Designing an antibody Fv against a bacterial lineage-specific thermal regulator protein

Here is our target, a lineage-specific thermal regulator protein from bacteria, or possibly one domain of it: MAKSPAPALLQGTLDLLILHALQRGSLHGYAIAQTIHLLSDEVLRVEEGSLYPALYRLELDGAIAATWGLSENNRKAKYYELTRHGRRVLAAQHDTWTRLSMAVGRVLANQP

And here is the antibody Fv we start from: VH: EVQLVQSGAEVKKPGSSVKVSCKASGYTFTDYYYHWVRQAPGQGLEWIGEINAKDGKTNYNQKFKDRATLTVDKSTSTAYMELSSLRSEDTAVYYCAREDLDPEKIDGMDIWGQGTLVTVSS VL: DIQMTQSPSSVSASVGDRVTITCKASQGILKNLAWYQQKPGKSPKLLIYAAGNLYSGVPSRFSDSGSGTDFTLTISSLQPEDFATYFCQQTYRSSLTFGGGTKVEIK

Folding the sequences together gives this model.
């Protein structure tokens, strides 16, 4: 199964997926990418070249916070979790996406 | 005029429940979180929880999660807080306050209700 | 939970004085801090949000500074209407917490 057509499909779409993946607890970067992959039924593959710049930007914006912890292999890993601001951003972006996806669906379902 | 108007004072017995209302006017009710904050006599402020008026999602202070229930009624632009299993230490003024849902706007409780005194005594 | 420690608990001051109130967080909160003013028998009023942003209608004699764990509210020239209790609040994590308050009293 191929991932979505482009990483540039709707700027900010990756941010929404990262924030969504973090809403149940903290995850290290690889786990975030795995979560997005699994939840999309293996369609979306988030590469390191896209993931870590997005994580860095979200951290600078104050939407996520990083702490150091131990991974499944007892190695140090940088873990990310939502801040309160991040939960607000997630809610707003989710609402926007829901409205957009419904609107696009209506256009595609109707005759021109 | 933008305002939050709360229901009147209540006197309750231990073990009972109270439900306080907070009616919004002068703005779009569903663009906001509604927070509940209490203040015991002579004490500071204690956050109870919040509810997103657009989608109904809540977050609670862990201290209250088993006893507090926050709801909204969009049709009446009213937020509610219900606190169960009341004890004497729940005697306080209970405030509602709004906060903009937009993460790019004010990050704070900018409009508060007038407060509702809840007294719990035998 | 993030603990917010305010000091002093009270301060006596005269009209025209510069008053400084300190708020310390138990962990880093970036600039996710708000300040509230409360007069006896009244609801709190927002003064400053997201550290450094003055709420609409608040006089310019109110300002704050700080980032991370240490924050300060300053009233540059105390006015009669500024005698009140002031609270800080962290807005960084869910389970919002307030400082214990600082009462500013007439000397």
């Amino acid at each position: 199964m191929a991932k979505s057509p482009a990483p540039a499909l709707l700027q900010g779409t990756l941010d929404l997926l990262i924030l969504h993946a973090l809403q149940r607890g903290s995850l290290h970067g690889y786990a975030i990418a795995q979560t997005i992959h699994l939840l999309s039924d293996e369609v979306l593959r988030v590469e390191e070249g896209s993931l870590y710049p997005a994580l860095y930007r979200l951290e600078l914006d104050g939407a996520i916070a990083a702490t150091w912890g131990l991974s499944e292999n007892n190695r140090k890993a940088k873990y990310y979790e939502l801040t309160r601001h991040g939960r607000r951003v997630l809610a707003a972006q989710h609402d926007t996406w829901t409205r957009l996806s419904m609107a696009v669906g209506r256009v595609l379902a109707n005759q021109p | 005029e933008v305002q939050l108007v709360q229901s009147g004072a209540e006197v309750k017995k231990p073990g009972s429940s109270v439900k306080v209302s907070c009616k919004a006017s002068g703005y779009t009710f569903t663009d906001y979180y509604y927070h509940w904050v209490r203040q015991a006599p002579g004490q500071g402020l204690e956050w109870i929880g919040e509810i997103n008026a657009k989608d109904g999602k809540t977050n609670y202070n862990q201290k209250f999660k088993d006893r507090a229930t926050l709801t909204v009624d969009k049709s009446t632009s009213t937020a509610y807080m219900e606190l169960s299993s009341l004890r004497s230490e729940d005697t306080a003024v209970y405030y509602c306050a709004r906060e903009d849902l937009d993460p790019e706007k004010i990050d704070g409780m900018d409009i508060w209700g007038q407060g509702t005194l809840v007294t719990v005594s035998s | 939970d993030i603990q917010m420690t305010q000091s002093p608990s009270s301060v006596s001051a005269s009209v025209g004085d510069r008053v400084t109130i300190t708020c310390k967080a138990s962990q880093g909160i970036l600039k996710n801090l708000a300040w509230y003013q409360q007069k006896p028998g009244k609801s709190p009023k927002l003064l400053i949000y997201a550290a450094g942003n003055l709420y609409s209608g608040v006089p310019s004699r109110f300002s704050d500074s700080g980032s991370g764990t240490d924050f300060t509210l300053t009233i540059s020239s105390l006015q009669p209407e500024d005698f009140a209790t002031y609270f800080c609040q962290q807005t960084y994590r869910s389970s919002l917490t307030f400082g214990g308050g600082t009462k500013v009293e007439i000397k």

The site is mostly helical and centres on two target arginines, R84 and R88. In the starting model, VH E99 and VH D107 form salt bridges with both, while VH E50 pairs with R84. CDR-H3 lies against the helix around the target's V89 and A92, and CDR-L3 meets its E81 and T83.

Binder residues always carry VH or VL, and unlabelled residues belong to the target. Numbering runs sequentially along each chain. Every structure and every effect on binding here is predicted by computation, not measured. We compare each mutant with the template, meaning the best design so far.

1. We begin with VH Y33W and VH D102E. Both original residues meet R88, the tyrosine by packing and the aspartate through a backbone hydrogen bond. The pair is predicted to be strongly deleterious. The model gives no reliable placement for this mutant, so we have no new contacts to read. Both side chains grow, which may crowd R88, but we cannot separate their effects.

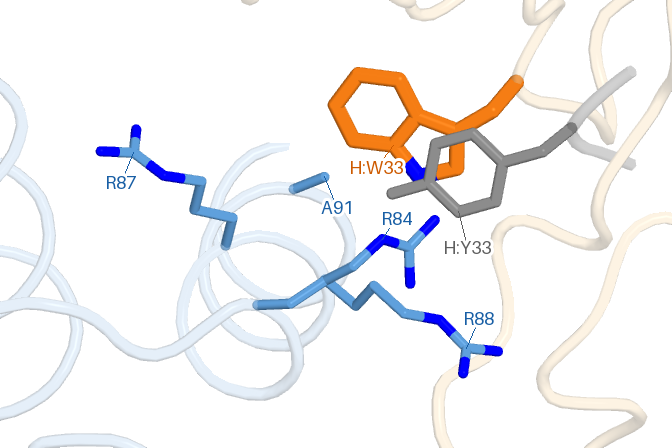
VH Y33W near target R84, R87, R88 and A91, with the old side chain in gray, the new one in orange and target residues in blue. Here and below, any dashes link polar atoms that lie close in one sampled model; a bond that most other predictions lack is treated as absent in the text.

2. Next come VH E50D and VL L96Y. In the template, the glutamate forms a salt bridge with R84 and the leucine rests against that same arginine. The prediction is deleterious, and again the docking is uncertain. A shorter acid might fall short of R84, or a bulkier ring might displace it.

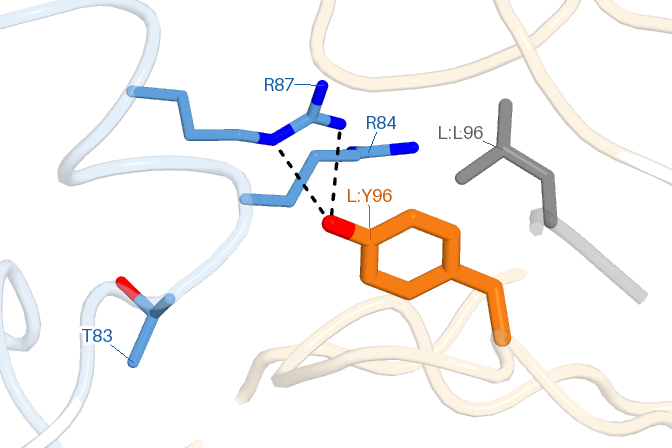
VL L96Y beside target T83, R84 and R87.

3. VH K54Y replaces a lysine paired with D95, and VH D100Q replaces an aspartate that makes a backbone hydrogen bond to R88. Together they are predicted to be deleterious. No trustworthy complex emerges. Each substitution removes a charge near an oppositely charged target residue, so poorer electrostatic matching is one possible cause.

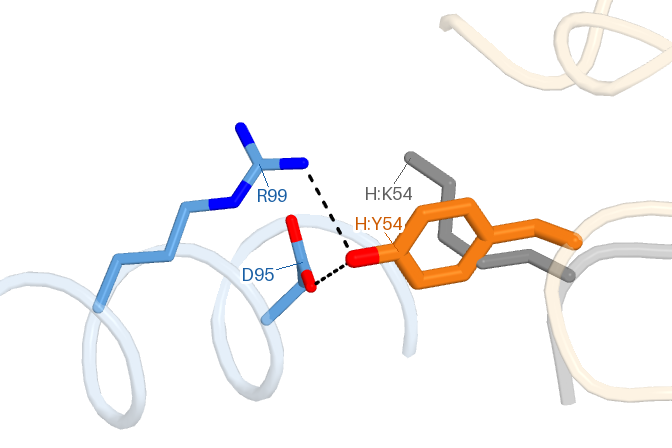
VH K54Y with target D95 and R99.

4. Now consider a single substitution, VL Y92A. This tyrosine lies against T83, and its backbone hydrogen-bonds to the backbone of R84. Alanine is predicted to be strongly deleterious, leaving the Fv without a well-defined position on the target. Since alanine could in principle make the same backbone bond, we infer that the ring matters, either for packing or for holding CDR-L3 in shape.

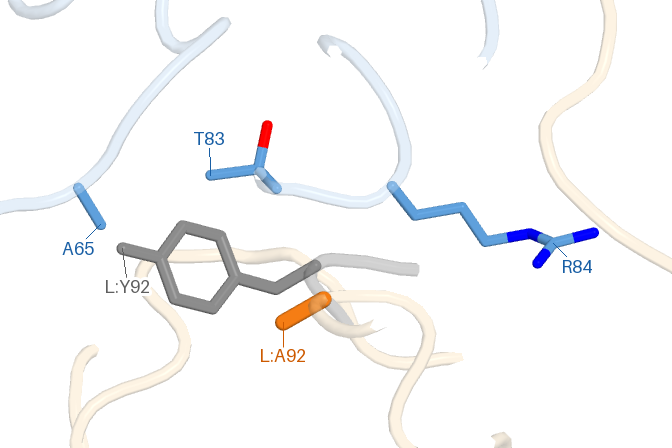
VL Y92A with target A65, T83 and R84.

5. VH E99D shortens an acid that bridges to both R84 and R88. Its predicted effect is neutral, so we keep the template. The aspartate reaches only R84, and the bridge from VH K54 to D95 also goes. Meanwhile VH K105 gains a backbone hydrogen bond to R88, VH D107 packs against R88, and VL Y92 meets A65. These gains may offset the losses.

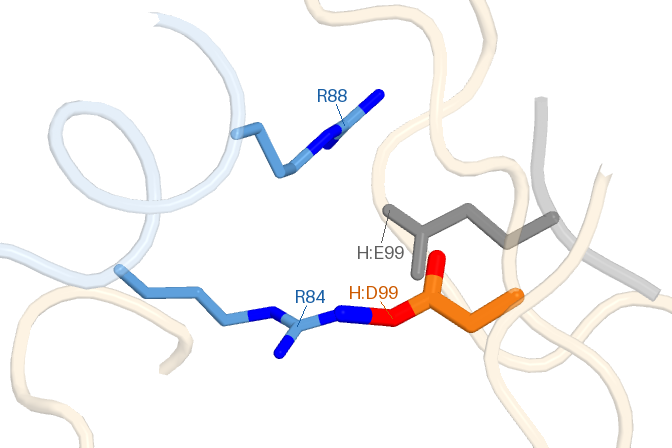
VH E99D with target R84 and R88.

6. What about VH P103Y? The proline, in CDR-H3, sits against R88, V89 and A92. This mutant is predicted to be neutral and is not kept. The tyrosine covers H85, R88 and V89, while VH D102 loses its backbone bond to R88 and VH K54 its bridge to D95. There seems to be room for a ring, though trading A92 for H85 brings no net gain.

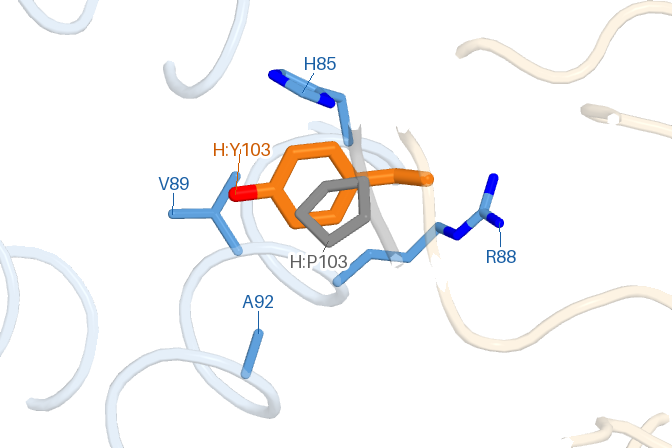
VH P103Y with target H85, R88, V89 and A92.

7. We change the same proline with VH P103E, and add VH K105E at a lysine that only grazes R88. The combination is predicted to be neutral, and the template stands. VH E103 hydrogen-bonds to H85 and packs against R88, whereas VH E105 finds no lasting partner. Elsewhere, VH E50 gains a bridge to R87, VH L101 a backbone bond to R88, and VL Y92 contact with A65. However, VH Y33 and VH D102 lose their interactions with R88, and VH K54 its bridge. The interface appears to rearrange without improving.

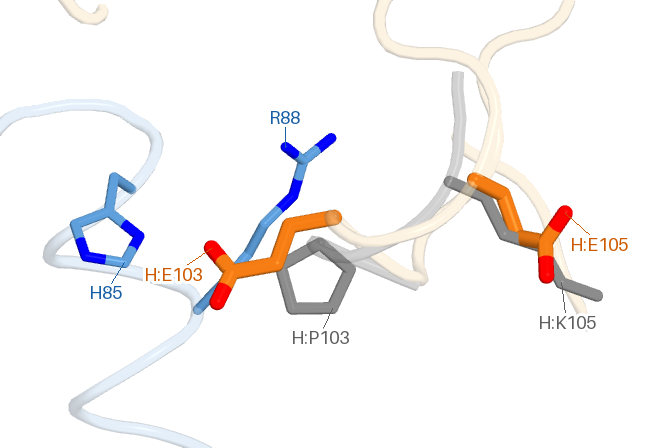
VH P103E and VH K105E near target H85 and R88, with the old binder superimposed on the new pose.

8. This mutant combines VH P103V with VH I106L. The proline, again, covers R88, V89 and A92, and the isoleucine just brushes R88. Here the predicted effect is deleterious. Valine retains R88 and V89, leucine stays marginal, and VH D107 loses its bridge to R84. The neutral tyrosine mutant also gives up A92, and these contacts offer no clear explanation for the decline.

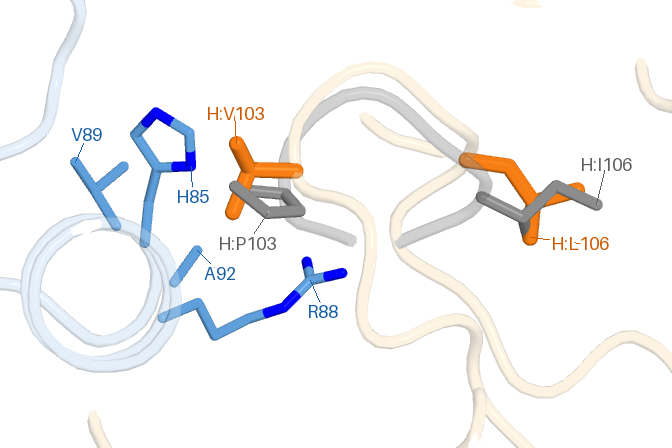
VH P103V and VH I106L with target H85, R88, V89 and A92.

9. VH L101W alters a CDR-H3 leucine that has only glancing contact with R88. The substitution is predicted to be beneficial, and this mutant becomes the template. Tryptophan packs against A92 and D95, although VH K54 loses its bridge to D95. The large ring probably covers a stretch of helix that leucine cannot reach, outweighing the lost ion pair.

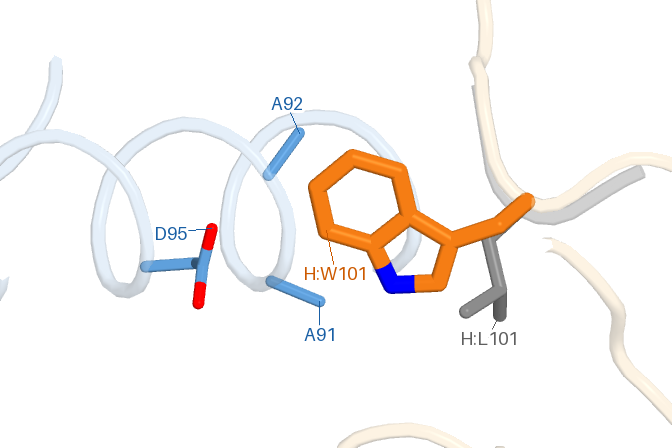
VH L101W with target A91, A92 and D95.

10. On that template we make VH P103W and VL R93M. The proline still touches R88, V89 and A92. The arginine packs and forms a salt bridge with E81, and hydrogen-bonds to the backbone of L82. The prediction is beneficial, so both substitutions carry forward. Tryptophan spans H85, R88, V89 and A92, methionine lies along E81, L82 and T83, and VL Y92 picks up A65. Broader packing plausibly outweighs what is lost: VH W101 against D95, the VH D102 bond to R88 and the VH D107 bridge to R84. Neither substitution can take the credit alone.

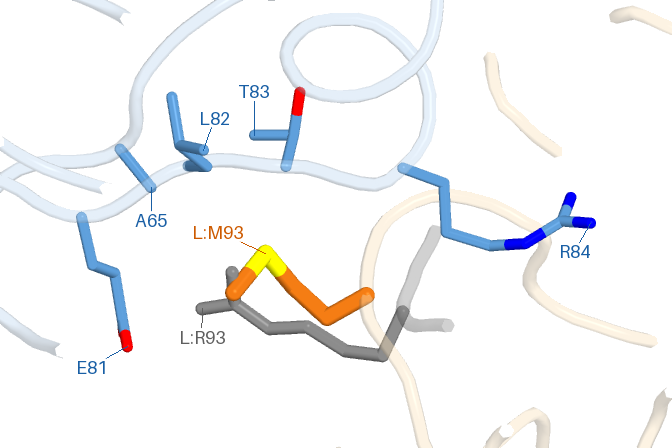
VL R93M with target A65, E81, L82, T83 and R84.

11. With VH Y33Q, we exchange a ring that leans on R88 for a flexible amide. This is predicted to be neutral, and the tyrosine stays. Glutamine only skims R84 and R88, and VH W103 slips off A92. In return, R84 regains its bridge to VH D107 and acquires a backbone hydrogen bond with VL T91. The ring seems dispensable in this template, perhaps because its neighbours compensate.

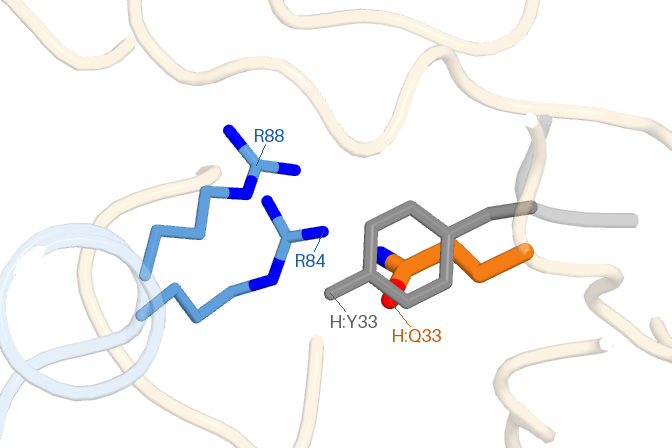
VH Y33Q beside target R84 and R88.

12. VH E99D returns, now with VH D100H. The glutamate bridges both central arginines, while the aspartate has little contact with R88 in this template. The pair is predicted to be deleterious. VH D99 holds only R84, and VH H100 makes a backbone hydrogen bond to R88. VH D107 also bridges to R84, and VL S94 hydrogen-bonds to R87. Shortening one acid while removing its neighbour may leave R88 poorly compensated, though the template has also changed since we tried VH E99D alone.

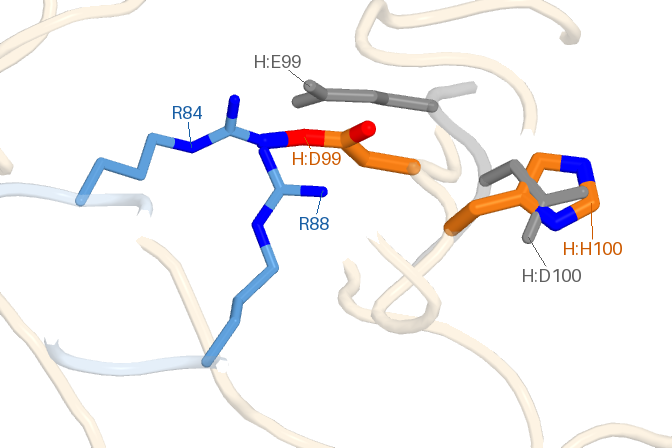
VH E99D and VH D100H with target R84 and R88.

13. Turning to the light chain, we try VL L30R and VL S94Y. The leucine lightly touches E59, L60 and G62, and the serine grazes R84. Together they are predicted to be beneficial, and both enter the template. Arginine hydrogen-bonds to the backbone of L60 and rests on G62, while tyrosine packs against R84 and R87. VL Y92 loses A65. Longer side chains likely turn marginal positions into useful ones, although their separate shares are unknown.

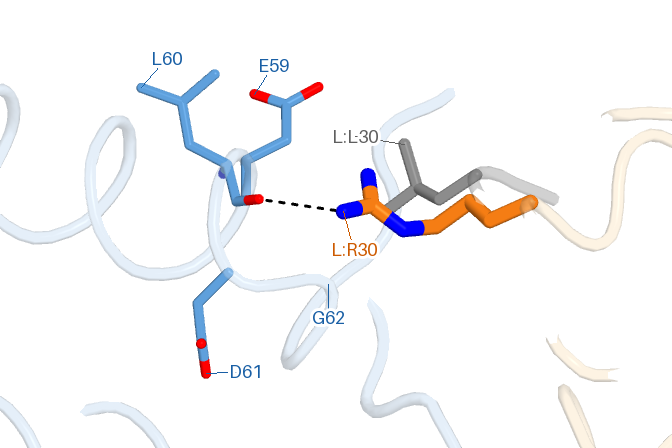
VL L30R with target E59, L60, D61 and G62.

14. VH K54R swaps one positive side chain for another, at a lysine that once again pairs with D95 in the current template. The predicted result is neutral, so we retain lysine. Arginine makes no persistent contact with the target, which suggests that this salt bridge contributes little.

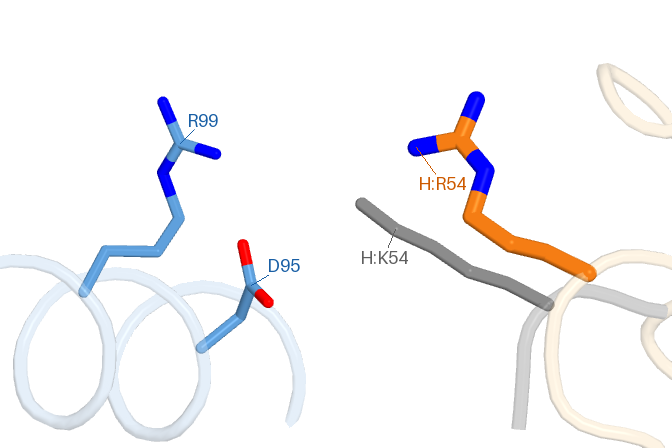
VH K54R with target D95 and R99.

15. Now take VH D102F with VL Y94A. The aspartate only brushes R88, and the tyrosine lies against R84 and R87. This mutant is predicted to be strongly deleterious. Phenylalanine finds no stable contact, and alanine keeps only R87. VL Y92 regains A65, but VH W103 loses its packing against H85, R88 and V89. Removing the tyrosine ring, disturbing CDR-H3, or both could be responsible.

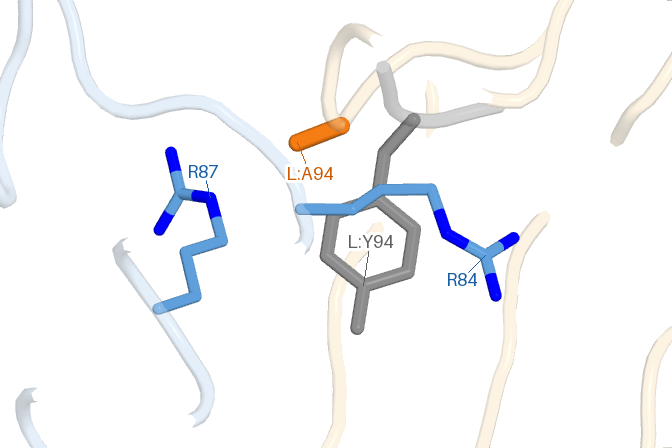
VL Y94A with target R84 and R87.

The best design overall is mutant 13, which carries VH L101W, VH P103W, VL L30R, VL R93M and VL S94Y. Relative to the start, this set is predicted to be strongly beneficial, with moderate confidence in the modelled interface.

Here is its sequence: VH: EVQLVQSGAEVKKPGSSVKVSCKASGYTFTDYYYHWVRQAPGQGLEWIGEINAKDGKTNYNQKFKDRATLTVDKSTSTAYMELSSLRSEDTAVYYCAREDWDWEKIDGMDIWGQGTLVTVSS VL: DIQMTQSPSSVSASVGDRVTITCKASQGIRKNLAWYQQKPGKSPKLLIYAAGNLYSGVPSRFSDSGSGTDFTLTISSLQPEDFATYFCQQTYMYSLTFGGGTKVEIK

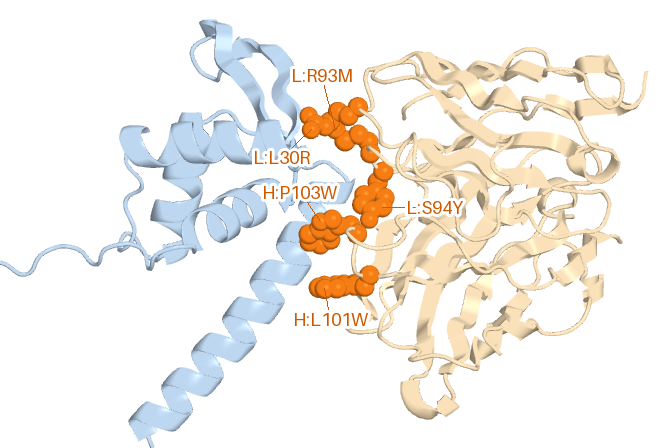
The whole final complex, with the target in pale blue, the binder in pale orange and the side chains that differ from the start as orange spheres.

So what does this target want from a binder? The predictions favor acids around R84 and R88, supplied by VH E50, VH E99 and VH D107, with VH D100 adding a backbone bond. They also favor tyrosine at VL 92, against T83, and the best design keeps a compact leucine at VL 96 beside R84.

Around that core, they favor large side chains that extend the packing. Tryptophan at VH 101 is the one individually isolated gain, although it is not among the main contacts of the final model. The others come in pairs: tryptophan at VH 103 along the helix with methionine at VL 93 over E81 and T83, and arginine at VL 30 reaching the L60 backbone with tyrosine at VL 94 against R84 and R87.

There is some latitude, since glutamine at VH 33, arginine at VH 54 and aspartate at VH 99 are each predicted to be neutral alone. The predictions argue against cutting VL Y92 back to alanine. On the less direct evidence of paired substitutions, they also discourage trimming VL Y94, adding bulk at VH 33, VH 102 or VL 96, and removing the acid at VH 100 beside the target's central arginines.